# Designing a minibinder against a Brachyspira DUF1599 domain-containing protein

Target sequence: MNTMNKEEQIKEWFNSLYEDFYIADITDIECLKSNIRSFKTNLKKQYKDFMAHNLKDLFMRSIGFLITKYKKDEYLILKQLETLLIKKNKDYNNSFDRTVDEYGYVVIAIRLEDKINRLNNLIKNNNEVKDESIEDTLLDIAGYSVLSLIYLENKELSND

Starting binder sequence: MPREVRFDLEFIRAWLRGELAETGSENAARALEIFERFVRENPDVDARGATELFDRLLDLVEQ

In silico complex, binder last:
């Protein structure tokens, strides 16, 4: 039985992160696009372990992109993300879980693909928009991937 | 081989083997053969190449 509240689950997720964490060296968006395509395939087939793999890879590549391309400090960006997720969960009363409960896993695919498409547009337009828009989008992808991973883990623990 | 590429290739292999075991599909068996040949012939594949390979193999499996 899982007795941790959502804030505790977020903290524990980041506390155990370094067991398999790696810094992805990414110079274009195609790996993210392939991962969301794969996630959608795994969702359709209900391959939950492979869905989790896709989400882990999306997280690692998004954070890796921030570290390698935008020169973010690994510790500080991970701490920033943890803090952001805890604050958003409190501010929105765990709306992420309720939305996935209501509409199913497809919500995860839709929201992540929208963010990846936004990222693609920001990068390809070579626009004068501040790097903060790209960085915010990468952080959103990473954060939504973490919330989705925690959600999947909770559903596995709830099954008989 | 960089860690991220090895992680991707191991995932692809596990996925193809799982699909073959679940469905028995000729396309899944063929995709796994293509995958193993590619890895053997391309020891220096990068993340982009692994991604492109998997996209092609998904196309084959879904036919």
């Amino acid at each position: 039985m899982n007795t941790m509240n959502k804030e505790e689950q977020i903290k524990e997720w980041f506390n155990s992160l370094y067991e398999d964490f790696y810094i992805a060296d990414i110079t274009d968006i195609e790996c993210l696009k392939s991962n969301i395509r794969s996630f959608k395939t795994n969702l359709k087939k209900q391959y939950k372990d492979f869905m989790a793999h896709n989400l882990k890879d999306l997280f690692m590549r998004s954070i890796g992109f921030l570290i390698t391309k935008y020169k973010k400090d690994e510790y500080l960006i991970l701490k920033q993300l943890e803090t952001l997720l805890i604050k958003k969960n409190k501010d929105y009363n765990n709306s992420f879980d309720r939305t996935v409960d209501e509409y199913g896993y497809v919500v995860i695919a839709i929201r992540l693909e929208d963010k990846i498409n936004r990222l693609n547009n920001l990068i390809k337009n070579n626009n004068e928009v501040k790097d903060e828009s790209i960085e915010d989008t990468l952080l959103d992808i990473a954060g939504y991937s973490v919330l989705s991973l925690i959600y999947l883990e909770n559903k596995e623990l709830s099954n008989d | 081989m960089p860690r991220e590429v090895r992680f991707d290739l191991e995932f692809i292999r596990a996925w193809l083997r799982g699909e073959l075991a679940e469905t028995g599909s000729e396309n899944a068996a063929r995709a796994l053969e293509i995958f193993e040949r590619f890895v053997r012939e391309n020891p220096d594949v990068d993340a982009r190449g692994a991604t492109e390979l998997f996209d092609r193999l998904l196309d084959l499996v879904e036919q």

All structures and binding outcomes here are predictions from modeled complexes of target and binder, not measurements.

## 1. What happens when the binder's Phe11 goes to Tyr, Phe54 to Ala and Asp55 to Leu?

Predicted binding is weaker than for the starting design, which remains the running best. Position 11 lies in the binder's first helix, and positions 54 and 55 in its third. Neither design docks reliably, so contacts cannot explain the difference.

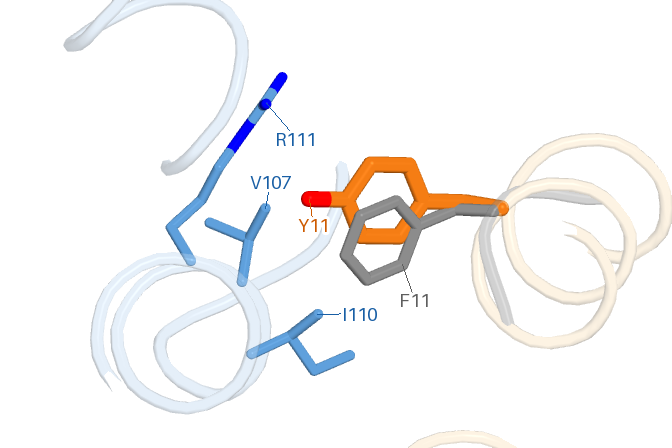
Phe11 to Tyr near target Val107, Ile110 and Arg111, with the old binder laid onto the new pose, the old side chain gray, the new one orange and target residues blue. The close-ups each come from a single predicted structure, whose polar contacts are dashed; some don't hold up in repeat predictions, and the text doesn't count them.

## 2. What does Ala14 to Ser do in the first helix?

It weakens predicted binding, and the starting design stays. Serine adds a hydroxyl to a small side chain, but with no trustworthy pose before or after, the cause is unclear.

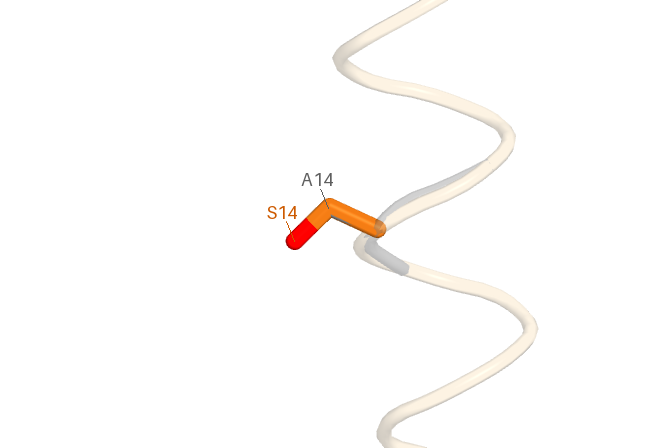
Ala14 to Ser, with the old binder laid onto the new pose and no target residue close enough to draw.

## 3. How do Trp15 to Phe and Gly18 to His fare together?

Predicted binding is much stronger, and this variant becomes the running best. A well-defined complex now appears. From the first helix, Phe15 packs against target Asn42, Tyr47 and Phe50, and His18 lies against the same Tyr47 and Phe50.

Rings pack well against other rings, which suggests why this aromatic patch suits the pair. Phenylalanine may fit where tryptophan is too large, and histidine offers surface that glycine lacks, but either mutation could be responsible.

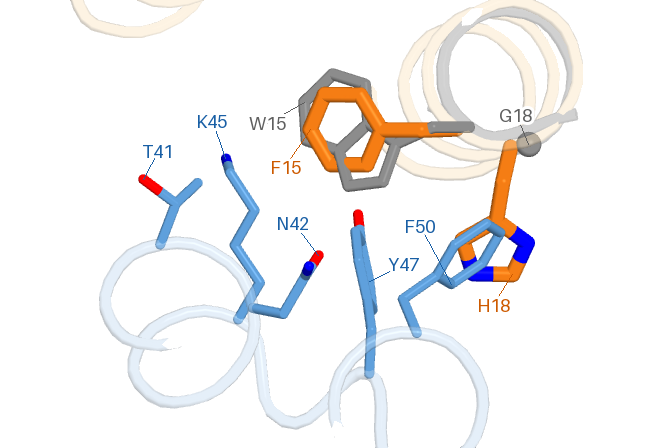
Trp15 to Phe and Gly18 to His, with target Asn42, Tyr47 and Phe50.

## 4. What follows from Arg48 to Val, Leu58 to Phe and Val61 to Phe in the third helix?

The variant's predicted binding is much weaker, so it is dropped. In the running best, Arg48 forms a salt bridge with target Asp28 and rests on Glu30, Leu58 packs against target Arg37, and Val61 only grazes target Lys45. The variant has no reliable pose. Removing a positive charge from an acidic patch could explain this, as could crowding by the new rings.

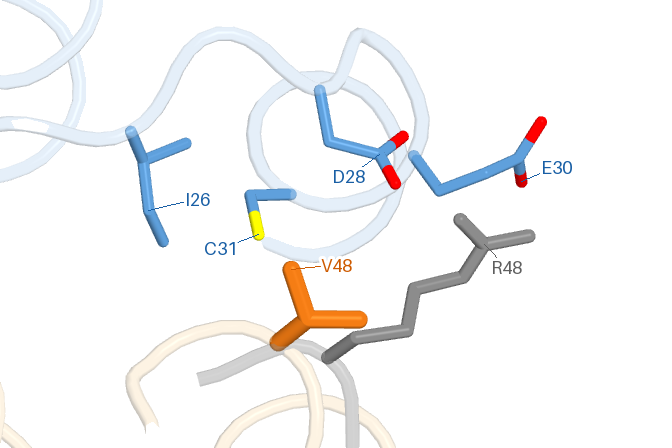
Arg48 to Val, with target Ile26, Asp28, Glu30 and Cys31.

## 5. How does the interface respond to Ala14 to His?

Predicted binding becomes much weaker, and alanine stays. Both side chains touch target Phe50, but over in the third helix, the binder's Phe54 loses its packing against target Ser38. A bulky residue at 14 may nudge the whole binder out of place.

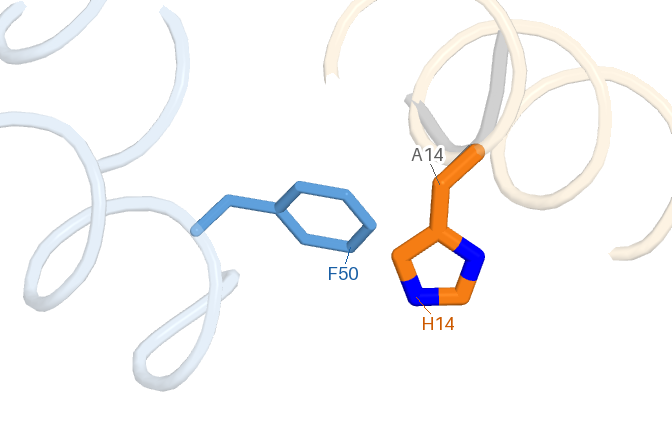
Ala14 to His, with target Phe50.

## 6. What about Ala14 to Ser together with Glu19 to Asp?

Together they give stronger predicted binding, and both are carried forward. Ser14 sits against target Phe50 as alanine did. Asp19, also in the first helix, keeps glutamate's salt bridge to target Lys45 and hydrogen bond to Tyr47, and now packs against Tyr47 too. Elsewhere, the binder's Glu62 gains packing on target Thr41.

The shorter acid may let the helix sit closer, though the two mutations are not separated here. Serine's earlier solo test, in a binder with no settled pose, says little about this interface.

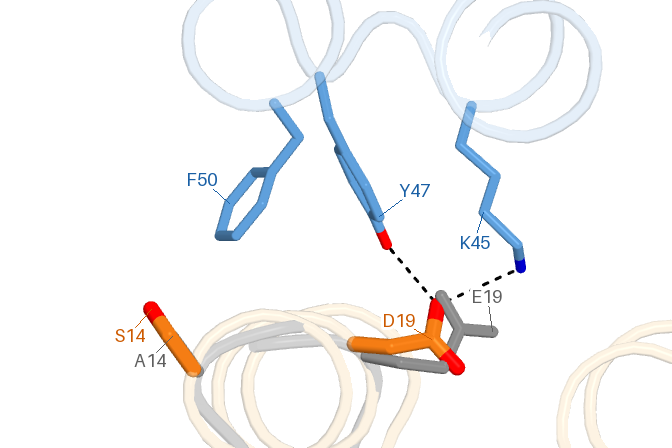
Glu19 to Asp and Ala14 to Ser, with target Lys45, Tyr47 and Phe50.

## 7. What does Phe7 to Trp do early in the first helix?

Predicted binding is essentially unchanged, so the running best keeps Phe7. Phenylalanine packs only against target Tyr22. Tryptophan keeps that contact, reaches target His53 and Met60, and hydrogen bonds to His53 and Asp57. The contacts do not explain why this brings no gain, a reminder that touching more of the target need not improve a design.

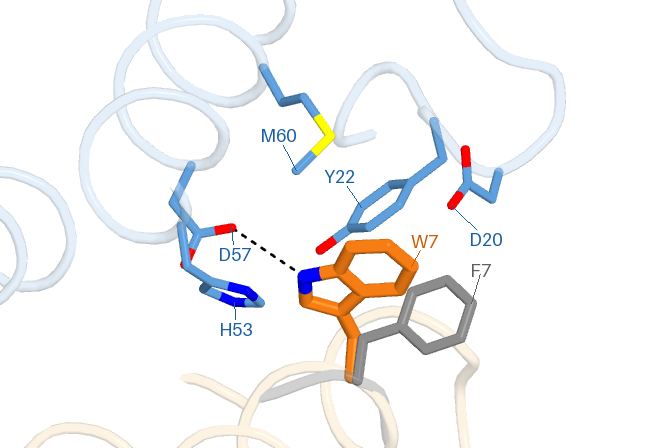
Phe7 to Trp, with target Tyr22, His53, Asp57 and Met60.

## 8. What is the effect of Phe11 to Ala?

Much weaker binding is predicted, and Phe11 stays. Its ring packs against target Phe50 and His53, and with only a methyl group in its place the binder no longer docks reliably. Because this mutation comes alone, it is good evidence that the large side chain anchors the first helix.

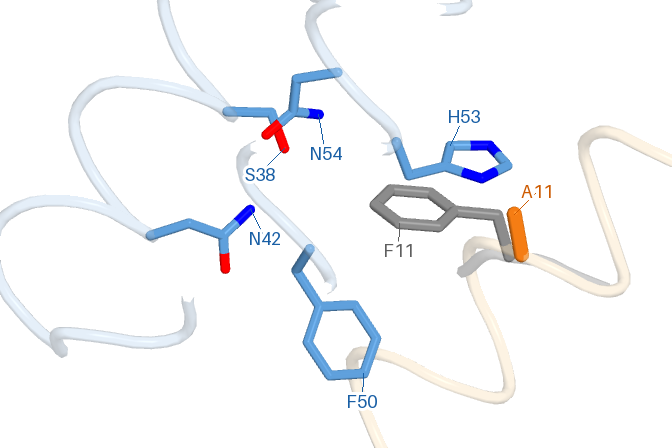
Phe11 to Ala, with the variant laid onto the earlier design's pose beside target Asn42, Phe50 and His53.

## 9. Where do Glu22 to Gln, Leu58 to Glu and Asp59 to Lys lead?

They lead to weaker predicted binding, and none is kept. In the first helix, Gln22 rests on target Tyr47 as glutamate did. Leu58 packed against target Arg37, Ser38 and Thr41, whereas Glu58 reaches only Ser38, albeit with a hydrogen bond.

Asp59 formed a salt bridge with target Arg37, but Lys59 finds no lasting partner, and the binder's Glu62 also loses its bridge to that arginine. Lost packing and a positive charge placed near Arg37 are both plausible causes.

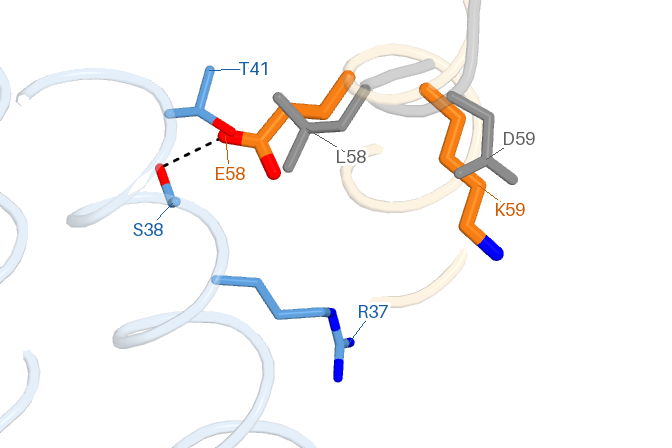
Leu58 to Glu and Asp59 to Lys, with target Arg37, Ser38 and Thr41.

## 10. How do Thr23 to Ile, Asp55 to Ser and Leu58 to Glu compare with the running best?

Predicted binding is much weaker, leaving the running best in place. Thr23, in the first helix, only brushed target Tyr47. Asp55 hydrogen bonded to target Ser34 and made a backbone hydrogen bond with Arg37, while Leu58 lay along the same target helix. No dependable pose remains. Disturbing these neighboring third-helix contacts may be the cause, though no mutation can be singled out.

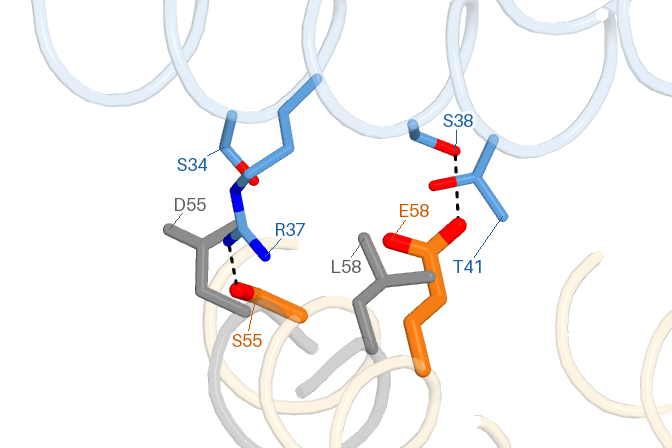
Leu58 to Glu and Asp55 to Ser, with target Ser34, Arg37, Ser38 and Thr41.

## 11. What happens with Glu62 to Gln at the end of the third helix?

This mutation weakens predicted binding, so Glu62 stays. Glutamine keeps the hydrogen bond and packing with target Thr41 but cannot form the salt bridge to Arg37. The side chains are almost the same shape, which points to the negative charge as the useful feature.

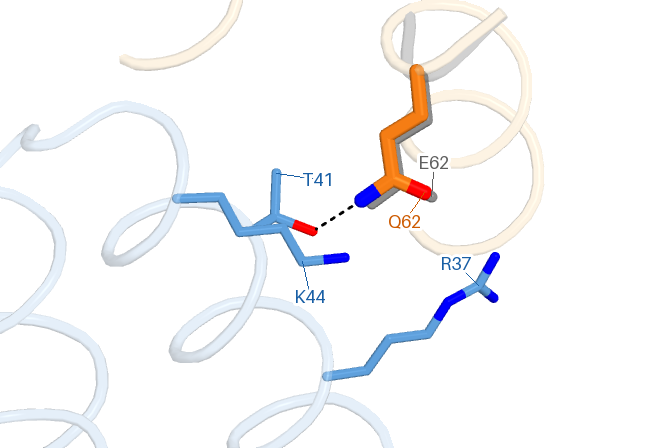
Glu62 to Gln, with target Arg37, Thr41 and Lys44.

## 12. What comes of Glu4 to Leu, Phe11 to Tyr and Phe15 to Leu in the first helix?

The result is much weaker predicted binding, and the variant is set aside. Glu4 packed on target Tyr22 and Ala24 and hydrogen bonded to the backbone of Asp25, whereas Leu4 touches Ala24 and Arg61. Tyr11 keeps its packing and adds hydrogen bonds to target Ser38, Asn42 and Asn54. Leu15 holds target Tyr47 and Phe50 but misses Asn42.

Elsewhere, the binder's Phe7 gains target His53, while its Arg48 and Glu62 lose packing on target Glu30 and Thr41. The binder may have shifted to a poorer fit that the new hydrogen bonds cannot offset.

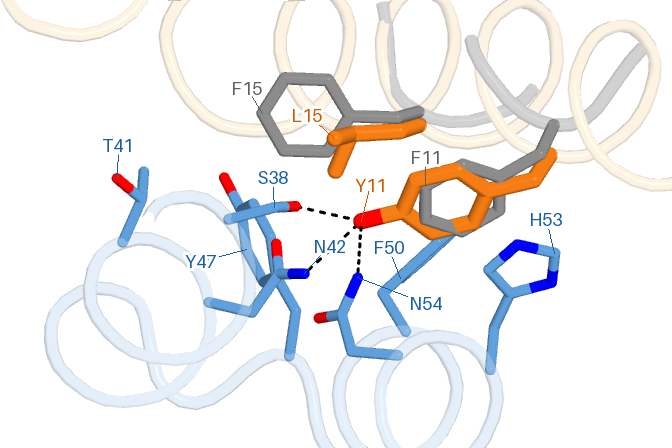
Phe11 to Tyr and Phe15 to Leu, with target Ser38, Asn42, Tyr47, Phe50, His53 and Asn54.

## 13. How does the pair Phe15 to Met and Leu58 to Tyr perform?

Predicted binding is much weaker, and neither mutation is kept. Met15 touches only target Phe50, giving up Asn42 and Tyr47. Tyr58 keeps leucine's packing partners and hydrogen bonds to the backbone of target Ser34 and Ser38. However, the binder's Asp55 loses its backbone hydrogen bond with target Arg37, and Glu62 loses its salt bridge there. Methionine may underfill its site, or tyrosine may push the third helix away.

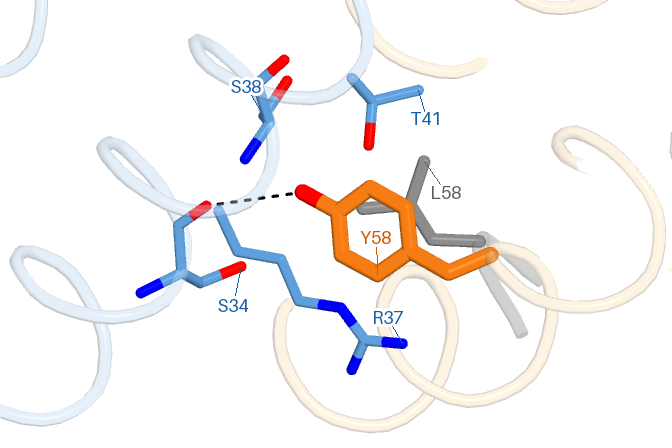
Leu58 to Tyr, with target Ser34, Arg37, Ser38 and Thr41.

## 14. What does Asp55 to Asn do in the third helix?

It strengthens predicted binding and gives a new running best. Asparagine keeps both the hydrogen bond to target Ser34 and the backbone hydrogen bond with Arg37. Far away, the binder's Glu4 gains a hydrogen bond to the backbone of target Ile26.

The local contacts do not explain the gain. One possibility is that a neutral amide makes the same bonds while being easier than a charged group to pull out of water.

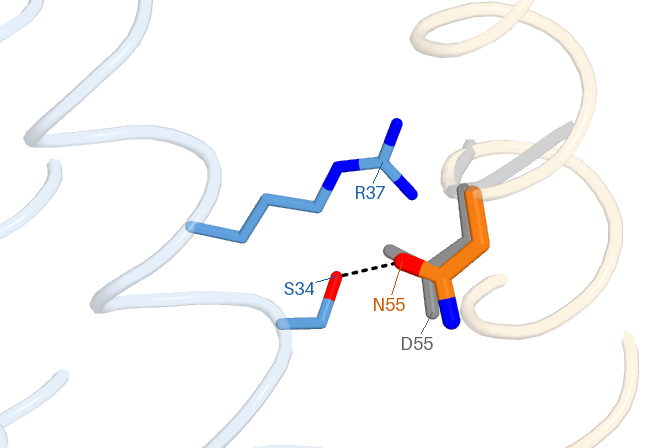
Asp55 to Asn, with target Ser34 and Arg37.

## 15. What happens with Phe11 to Met, His18 to Leu and Glu22 to Asn?

Predicted binding is weaker, so the running best stands. Met11 still packs on target Phe50 and His53, and Leu18 on Tyr47 and Phe50. Asn22 stays against Tyr47 and adds a hydrogen bond to it, while the binder's Glu4 loses its packing on target Ile26. With so few partners changed, the contacts explain little, though flat rings may suit this aromatic surface better than aliphatic chains.

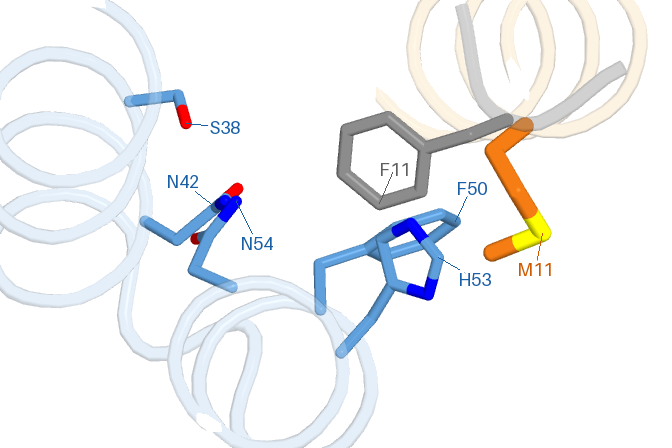
Phe11 to Met, with target Asn42, Phe50 and His53.

## 16. What results from Phe15 to Tyr and Arg48 to Met?

This variant is predicted to bind much more weakly and is discarded. It has no reliable pose. Tyrosine adds a hydroxyl where Phe15 fitted among target Asn42, Tyr47 and Phe50, and methionine cannot replace Arg48's salt bridge with target Asp28. Either could be costly, since every variant that replaces Phe15 or Arg48 fares much worse, though always with other mutations present.

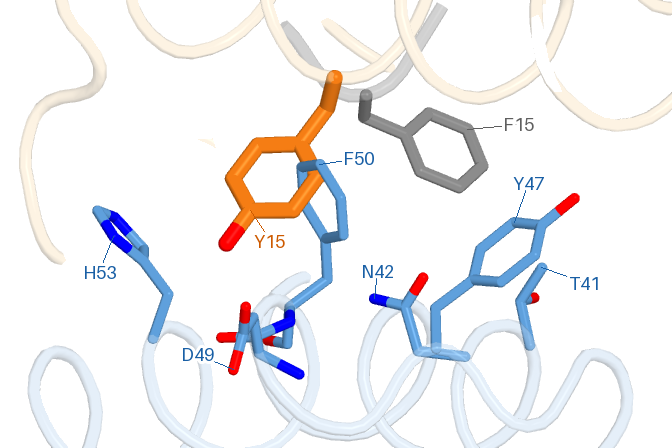
Phe15 to Tyr, with the variant laid onto the earlier design's pose beside target Asn42, Tyr47 and Phe50.

## 17. How do Glu4 to Val, Phe7 to Asp and Ser14 to Ala fare?

Predicted binding is stronger, and all three enter the running best. Glu4 packed on target Tyr22, Ala24 and Ile26, hydrogen bonded to the backbone of Asp25 and Ile26, and formed a salt bridge with Arg61. Val4 keeps only the Tyr22 packing. Asp7 hydrogen bonds to that tyrosine where Phe7 packed against it, and Ala14 still touches target Phe50.

The shrunken set of contacts does not account for the gain. Alanine may steady the first helix, since it favors helices more than serine does, but no mutation is isolated.

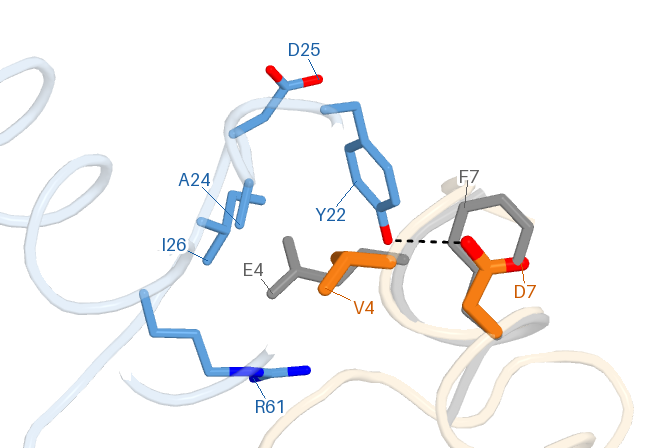
Glu4 to Val and Phe7 to Asp, with target Tyr22, Ala24, Asp25, Ile26 and Arg61.

## 18. What do Arg3 to Glu, Asp7 to Glu and Glu62 to Val do?

They make predicted binding much weaker and are not kept. At the start of the first helix, Arg3 packed against target Tyr22, while Glu3 has no stable contact. Glu7 keeps the hydrogen bond to Tyr22 and adds packing. Val62 still touches target Thr41 but cannot hydrogen bond to it. Losing the acid at 62 may contribute, as with glutamine earlier, and so may the charge reversal at 3.

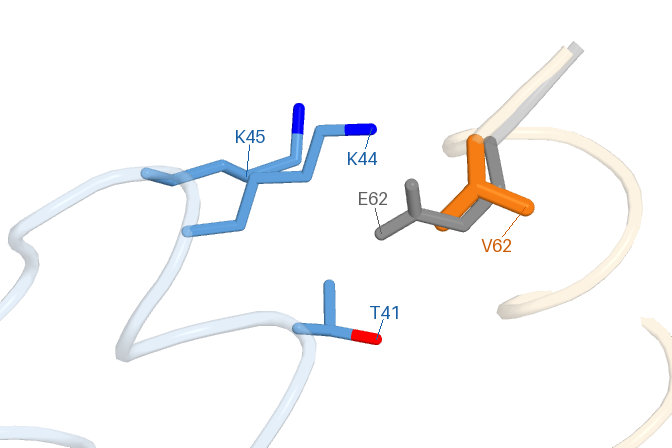
Glu62 to Val, with target Thr41, Lys44 and Lys45.

## What this target wants from a binder

The best design overall is variant 17, with much stronger predicted binding than the start and a confidently modeled interface. It carries Val4, Asp7, Phe15, His18, Asp19 and Asn55, with position 14 back at alanine.

Final binder sequence: MPRVVRDDLEFIRAFLRHDLAETGSENAARALEIFERFVRENPDVDARGATELFNRLLDLVEQ

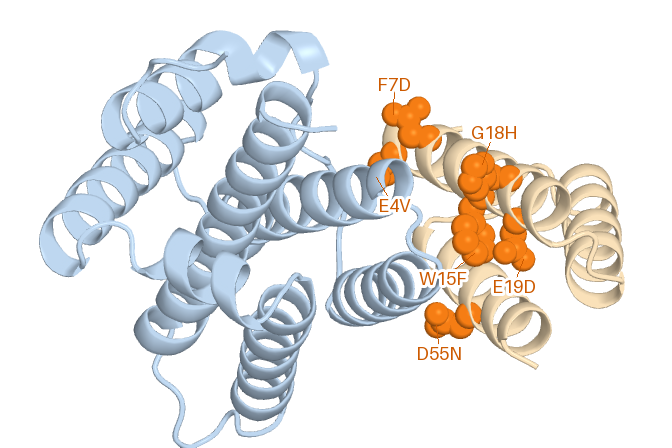
The final complex, with the target pale blue, the binder pale orange and side chains that differ from the start as orange spheres.

In the first helix, the predictions favor rings against the target's aromatic patch: Phe11 on Phe50 and His53, and Phe15 and His18 on Tyr47 and Phe50. They favor a small residue at 14 and a short acid at 19 to meet target Lys45 and Tyr47. Positions 4 and 7, near target Tyr22, appear more forgiving.

In the third helix, they favor Arg48 opposite target Asp28, a neutral amide at 55 beside Ser34, and leucine at 58 against Arg37, Ser38 and Thr41. Acids suit the end of this helix, where Asp59 pairs with target Arg37 and Glu62 hydrogen bonds to Thr41.

The clearest things to avoid, each tested alone, are alanine at 11, histidine at 14 and a neutral amide at 62. Replacing Phe15, Arg48 or Leu58, or reversing the charge at 59, also accompanies weaker predicted binding, though only in combined variants. Extra hydrogen bonds alone are a poor guide, because the predictions tend to favor keeping both helices well seated.